Mutating a nanobody against a histidine kinase domain

The target was a signal transduction histidine kinase dimerisation/phosphoacceptor domain-containing protein from unclassified Acidobacteriota, possibly a single domain of it.

Target sequence: MKPSKQIVKNTLAEERSEQPEDPVRQLCHEISGPLTSILVHCDLLLENASAPDARQRLVAIQGEALRISRSLRAASQN

Starting nanobody, numbered sequentially along the chain: QVQLVESGGGLVQAGGSLRLSCAASGNIYNVLNMGWYRQTPGSQRELVATIPSDEDDPAGNTNYVDSVKGRFTISGDNAKNTVYLQMSSLKPEDTAVYYCNLLIDLPGEGTYEVYWGQGTQVTVSS

All structures and binding effects described here were computed, and none was measured.

The first design carried Gly110Asp in CDR3, and the modelled complex seemed more tightly bound. The glycine had only grazed the target's Leu66 and Arg70, whereas the aspartate formed a salt bridge with Arg70. The binder also settled differently, and its Asp54 gained a hydrogen bond to the target's Ser76. Placing a negative charge beside the arginine was the likeliest source of the gain. This design became the running best.

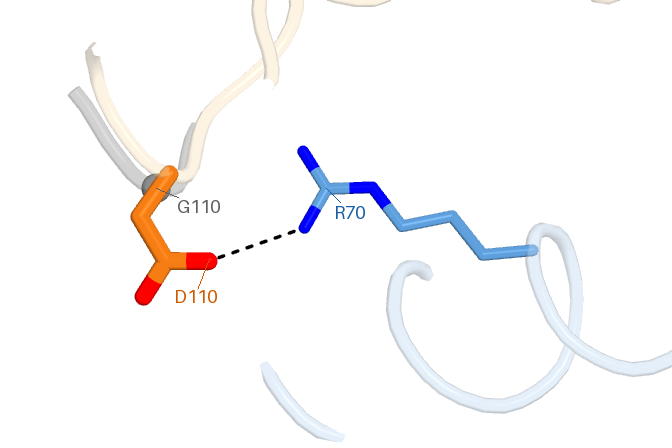
Gly110Asp beside the target's Arg70, with the old side chain in gray, the new one in orange and target residues in blue. In every panel, a dashed line is a polar contact in that particular model; the text goes by what most predictions agree on, which may be fewer bonds.

According to the prediction, the Glu55Leu variant, altered in CDR2, bound about as well as the running best. The glutamate had hydrogen-bonded to the target's His29, while the leucine found no lasting partner. As the binder repositioned, its Asp54 lost the bond to Ser76, but its Asn61 took up a hydrogen bond to His29, which may have compensated. The mutation was not kept.

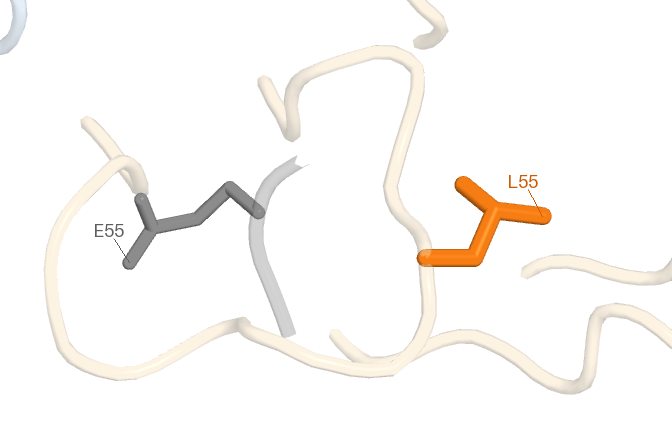
Glu55Leu, with the old binder laid onto the new pose and no target residue near enough to draw.

The Asn33Ala variant, altered in CDR1, gained predicted affinity. The asparagine had both touched and hydrogen-bonded to the target's Thr36. Alanine kept only the touch, and the binder moved so that its Asp54 lay against the target's His29 and released Ser76. A hydrogen bond need not be a net benefit, since polar groups must shed water to form it, and a small side chain may simply have fitted this helix better. Ala33 joined Asp110 in the running best.

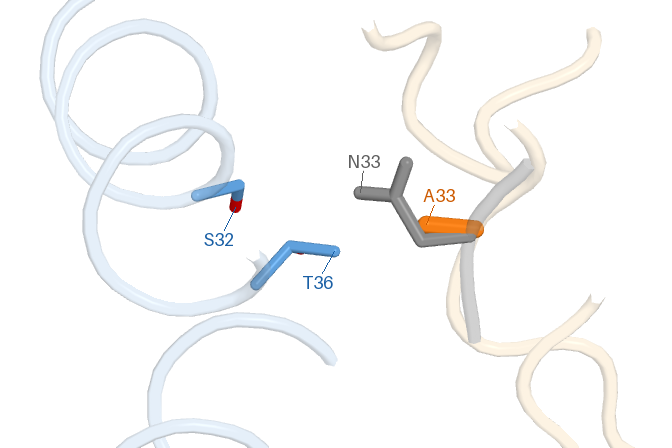
Asn33Ala with the target's Ser32 and Thr36.

With Ala33His at the same position, the modelled complex seemed far more loosely bound. Histidine still met the target's Thr36, but the binder was displaced and its Leu103 lost contact with that threonine. A new hydrogen bond from the backbone of the binder's Leu106 to the target's Arg70 did not make up the difference. Alanine, asparagine and histidine thus fared worse in order of increasing size, suggesting that there was little room here. Ala33 stayed.

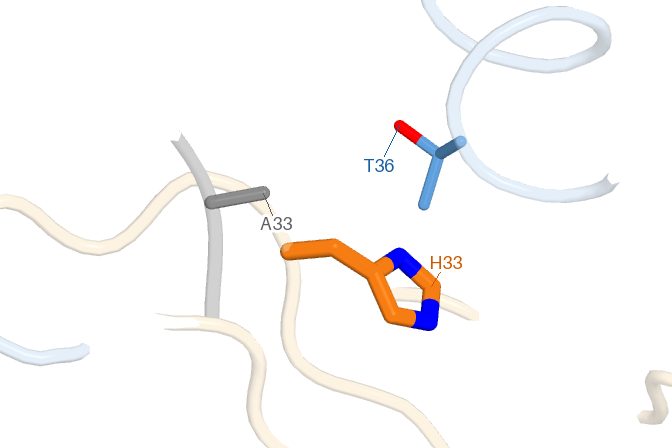
Ala33His with the target's Thr36.

The Asp110Tyr variant was predicted to bind much worse than the running best. The salt bridge to the target's Arg70 disappeared, and the tyrosine rested against the target's Gly63 instead. The binder reoriented and picked up contacts with the target's Ile7 and Glu21, yet these did not rescue it. Since aspartate had now outperformed both glycine and tyrosine, the position probably rewarded charge pairing more than added surface. Asp110 was retained.

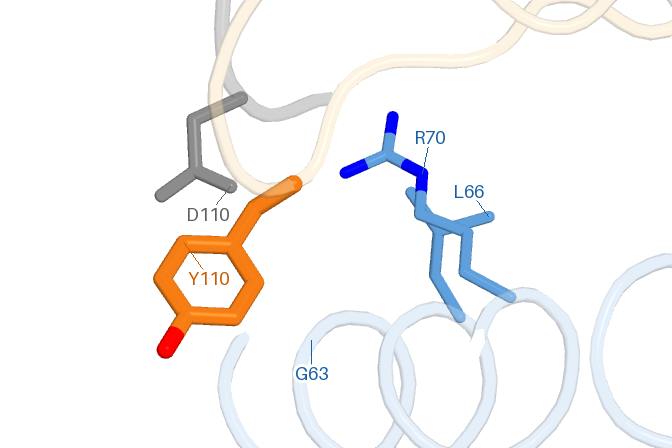
Asp110Tyr with the target's Gly63, Leu66 and Arg70.

The Asp54Tyr variant, altered in CDR2, roughly kept its predicted affinity. In the running best, the aspartate had formed a salt bridge with the target's Arg25 and a hydrogen bond with His29. The tyrosine held on to nothing, and in the adjusted complex the binder's Leu32 also left the target's Arg73. Asp54 had changed partners from one model to the next, so its interactions may have been too loose to contribute much. The running best was unchanged.

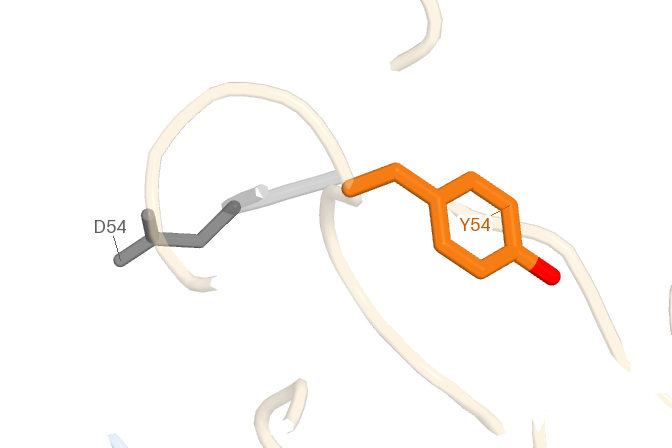
Asp54Tyr, with the old binder laid onto the new pose and no target residue within drawing distance.

With Leu32Ile in CDR1, the complex was predicted to be more tightly bound. Both isomers lay against the target's Arg73, whose long side chain offers a nonpolar stem as well as a charged tip. The binder shifted, bringing its Met34 onto the target's Ile7 and its Ile51 onto Val8, while its Asp54 now bonded to His29 through the backbone. Isoleucine branches closer to the main chain than leucine does, and this may have seated the loop better, although the contact at position 32 did not itself explain the gain. Ile32 was carried forward with Ala33 and Asp110.

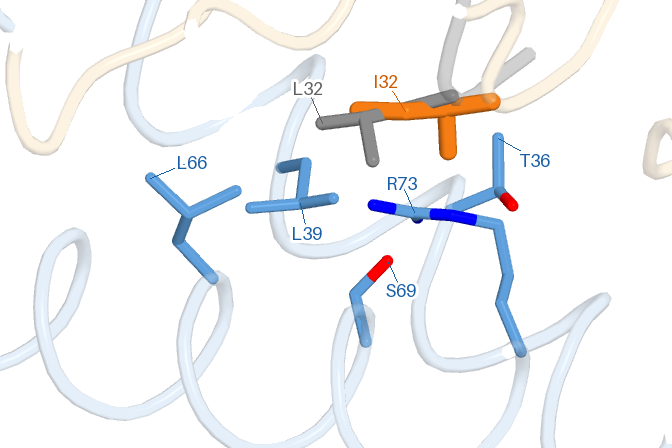
Leu32Ile among the target's Thr36, Leu39, Leu66, Ser69 and Arg73.

According to the prediction, the Leu103Asn variant, altered in CDR3, bound far worse than the running best. Leucine had nestled against Thr36, Leu39 and Val40, a largely nonpolar patch on a target helix, and asparagine only skimmed them. The binder's Ile51 and Asn78 also lost contacts with the target's Val8 and Ile7, respectively. The two side chains are similar in shape, so the loss probably came from offering a polar amide to a surface suited to hydrocarbon. Leu103 stayed.

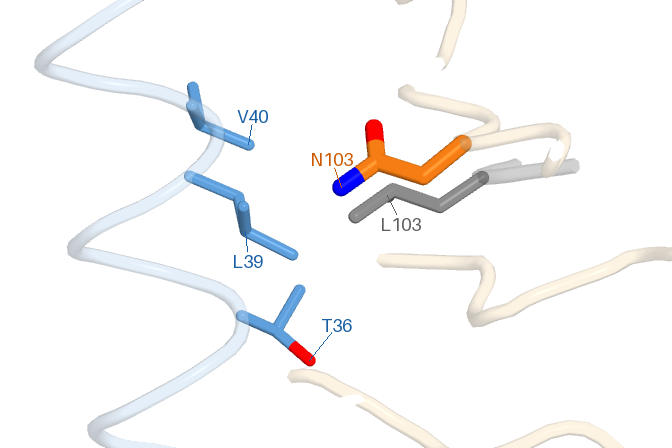
Leu103Asn facing the target's Thr36, Leu39 and Val40.

The Thr111Ser variant, also in CDR3, kept about the same computed affinity. Residue 111 hydrogen-bonded to the target's Arg70 through its backbone, which serine did just as threonine had. The missing methyl group therefore seemed to matter little, as did a lapse in the contact between the binder's Ile32 and the target's Arg73. The mutation was not adopted.

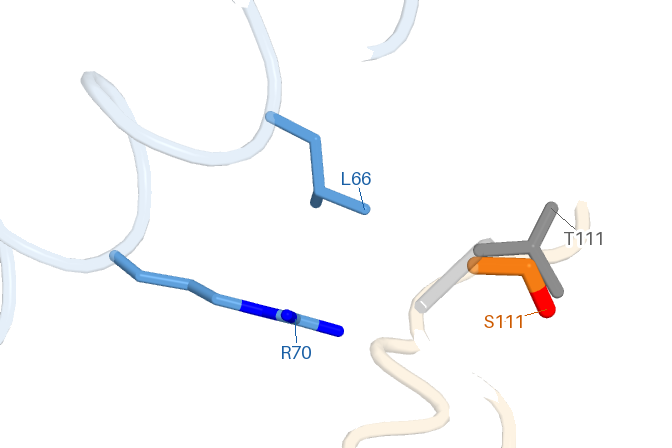
Thr111Ser with the target's Leu66 and Arg70.

With Pro58Ser in CDR2, the modelled complex seemed about as tightly bound as before. Neither residue engaged the target consistently, and the only loss was the backbone hydrogen bond from the binder's Asp54 to the target's His29. Proline restricts a loop's backbone, but that stiffness apparently was not needed here. The running best stood.

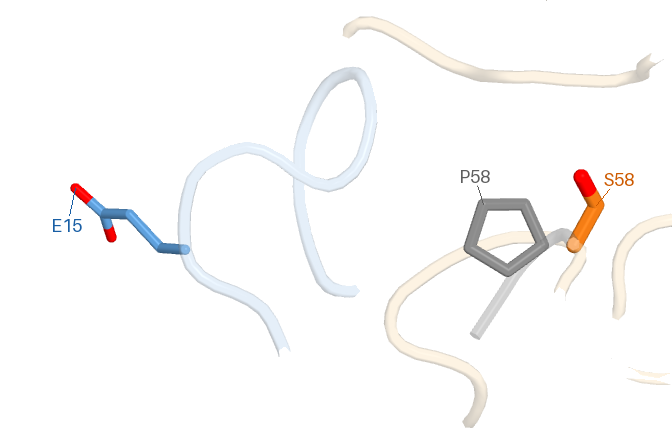
Pro58Ser near the target's Glu15.

The Tyr29Arg variant, altered in CDR1, was predicted to bind much like the running best. Tyrosine had just brushed Ser4, in a loop near the target's N-terminus, and arginine found no regular partner. The binder moved and gave up its Met34 and Ile51 contacts with the target's Ile7 and Val8, along with the Asp54 bond to His29. Those nonpolar contacts had arrived with Leu32Ile, but their harmless loss here argued against crediting them with that gain. Tyr29 was retained.

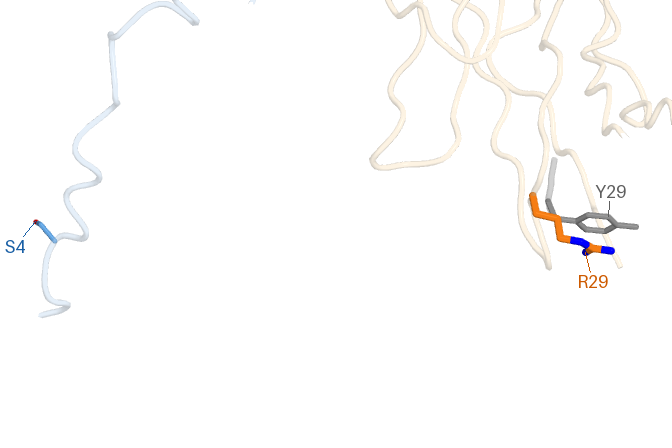
Tyr29Arg near the target's Ser4.

The neighboring Ile28Leu variant held its predicted affinity. Isoleucine had been at the fringe of the target's Ser4, Lys5 and Ile7, whereas leucine made firmer contact with Ile7. The closer fit brought no clear benefit, perhaps because this target loop was too flexible to provide an anchor. The mutation was set aside.

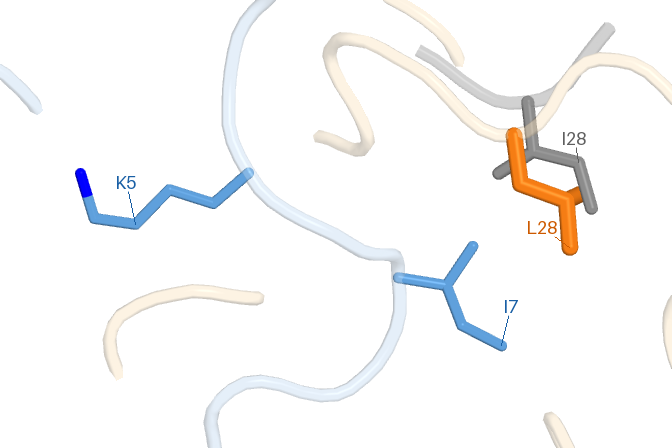
Ile28Leu with the target's Lys5 and Ile7.

With Asp105Glu in CDR3, the modelled complex seemed more loosely bound. Aspartate had formed salt bridges with the target's Arg70 and Arg73, and glutamate preserved them while also reaching Leu66. However, the binder was displaced, and its Ile32, Thr50 and Ile51 parted from the target's Arg73, Gly33 and Val8, respectively. The extra methylene group may have allowed the charges to pair only at some cost to the overall fit. Asp105 stayed.

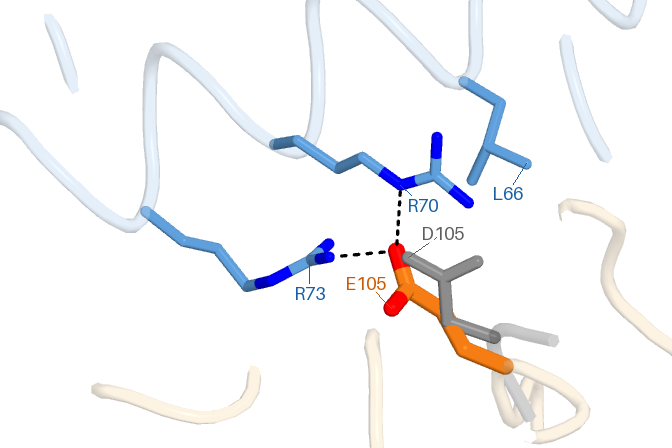
Asp105Glu with the target's Leu66, Arg70 and Arg73.

According to the prediction, the Ile32Val variant bound worse than the running best. Valine still touched the target's Arg73, but the binder shifted, losing contacts from its Met34, Ile51 and Pro52 to the target's Ile7, Val8 and Ser32. Valine shares isoleucine's branching but is one carbon smaller, while leucine shares its size but not its branching. As both fell short, the site seemed to prefer the two features together. Ile32 was kept.

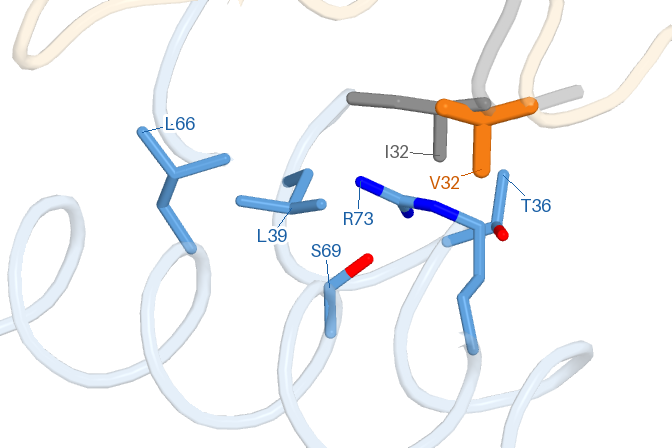
Ile32Val among the target's Thr36, Leu39, Leu66, Ser69 and Arg73.

The Asp105Trp variant lost a great deal of predicted affinity. Tryptophan lay against the target's Arg70 but could not replace the salt bridges to Arg70 and Arg73. The binder's Ile32, Ala33 and Thr50 also came away from the target as the complex rearranged. Glutamate had kept the charge and suffered less, which suggested that both negative charge and a short side chain mattered here. The running best kept Asp105.

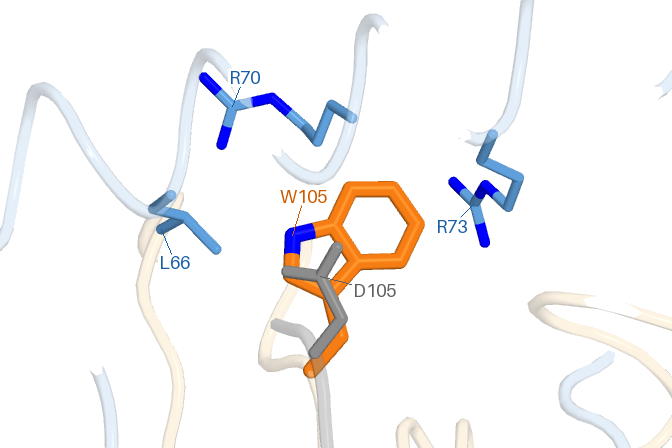
Asp105Trp with the target's Leu66, Arg70 and Arg73.

With Tyr112Ala in CDR3, the complex was predicted to be much more loosely bound. The tyrosine had lain against the target's Leu39, Gln62 and Leu66 and hydrogen-bonded to Gln62 and the backbone of Leu39. Alanine reached only Leu66, and among other rearrangements the binder's Leu103 slipped off the target's Val40. Tyrosine probably served as an anchor spanning the two helical stretches, although removing ring and hydroxyl together could not show which mattered more. Tyr112 stayed.

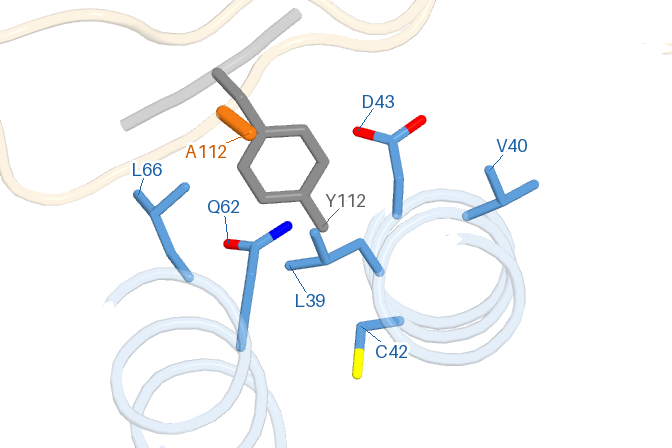
Tyr112Ala with nearby target residues, including Leu39, Val40, Gln62 and Leu66.

The Pro58Leu variant was predicted to bind no differently from the running best. Like proline and serine, leucine made no dependable contact, and the binder's Ile32 and Asp54 let go of the target's Arg73 and His29 without evident cost. A position that accepted such different side chains probably lay outside the working interface. The mutation was not kept.

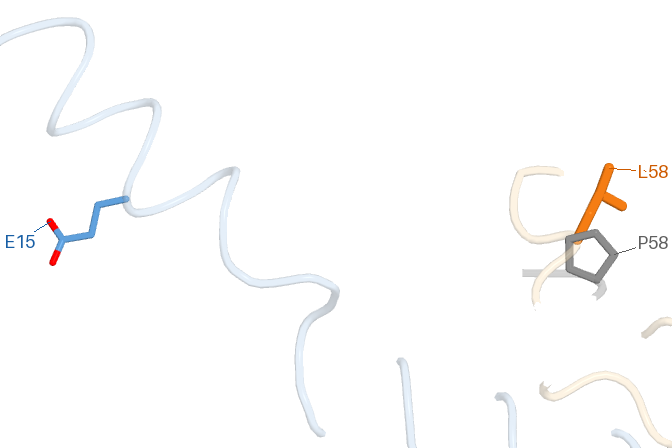
Pro58Leu near the target's Glu15.

The Tyr29Gly variant retained roughly the same predicted affinity. Removing the side chain ended its slight contact with the target's Ser4. The binder again moved its Met34 and Ile51 off the target's Ile7 and Val8, while its Asp54 traded a backbone hydrogen bond to His29 for a side-chain one. With aromatic, charged and absent side chains all equivalent, position 29 appeared to contribute little. The running best remained as it was.

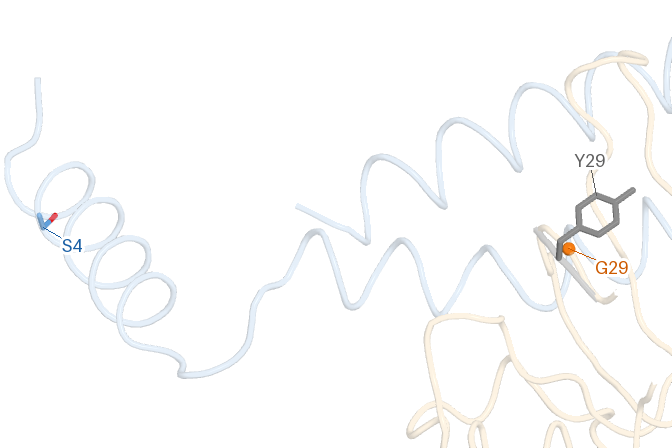
Tyr29Gly near the target's Ser4.

With Asp54Glu, the modelled complex seemed just as tightly bound. Aspartate had hydrogen-bonded to the target's His29 and Ser76, whereas glutamate only hovered near these residues, Arg73 and Gln77. The binder's Ile32 also lost touch with Arg73. As with tyrosine at position 54, giving up the polar contacts had little effect, perhaps because water could serve these groups equally well. The mutation was not adopted.

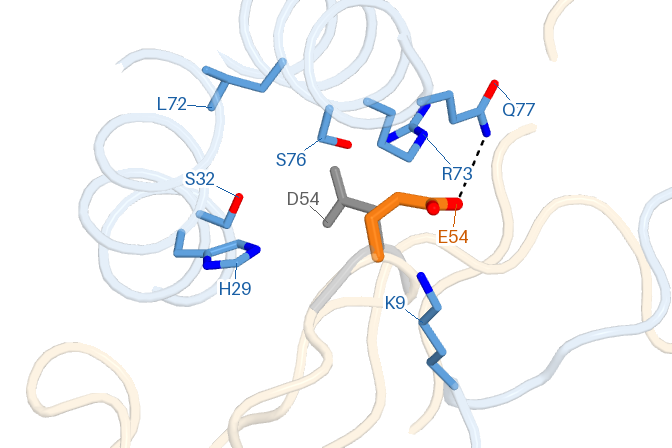
Asp54Glu with nearby target residues, including His29, Arg73, Ser76 and Gln77.

The best design overall combined Leu32Ile, Asn33Ala and Gly110Asp. It was predicted to bind far better than the starting nanobody, although its modelled interface was only moderately confident.

Final sequence: QVQLVESGGGLVQAGGSLRLSCAASGNIYNVIAMGWYRQTPGSQRELVATIPSDEDDPAGNTNYVDSVKGRFTISGDNAKNTVYLQMSSLKPEDTAVYYCNLLIDLPGEDTYEVYWGQGTQVTVSS

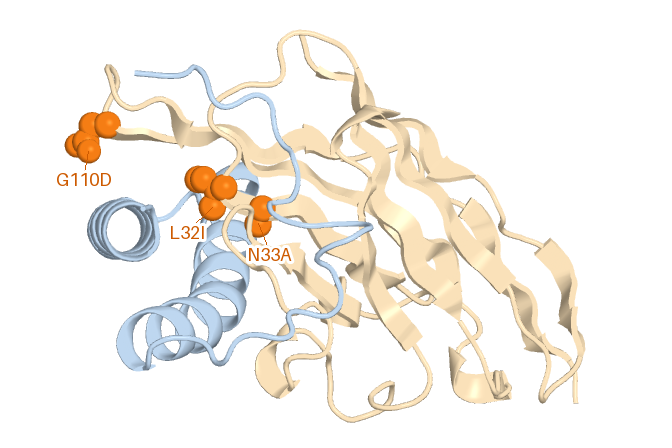
The whole final complex, with the target in pale blue, the binder in pale orange and the side chains that differ from the start as orange spheres.

For this target, the predictions favored an interface carried mainly by CDR3. They called for a nonpolar leucine at binder position 103 against the target's Thr36, Leu39 and Val40, and a tyrosine at 112 reaching Leu39, Gln62 and Leu66. Negative charge suited the target's arginines, with aspartate at 105 pairing with Arg70 and Arg73 and aspartate at 110 with Arg70. In CDR1, they preferred isoleucine at 32 beside the target's Arg73 and a small alanine at 33 against Thr36. The binder's Tyr37, Val114 and Trp116 covered the target's Val40, Asp43 and Leu44, but their importance was not tested.

The changes to avoid, on these predictions, were bulk at binder position 33, a smaller side chain at 32 or 112, a polar one at 103, a longer acid at 105, and an aromatic ring in place of either CDR3 aspartate. Positions 28, 29, 54, 55, 58 and 111 tolerated the substitutions tried but gained nothing from them.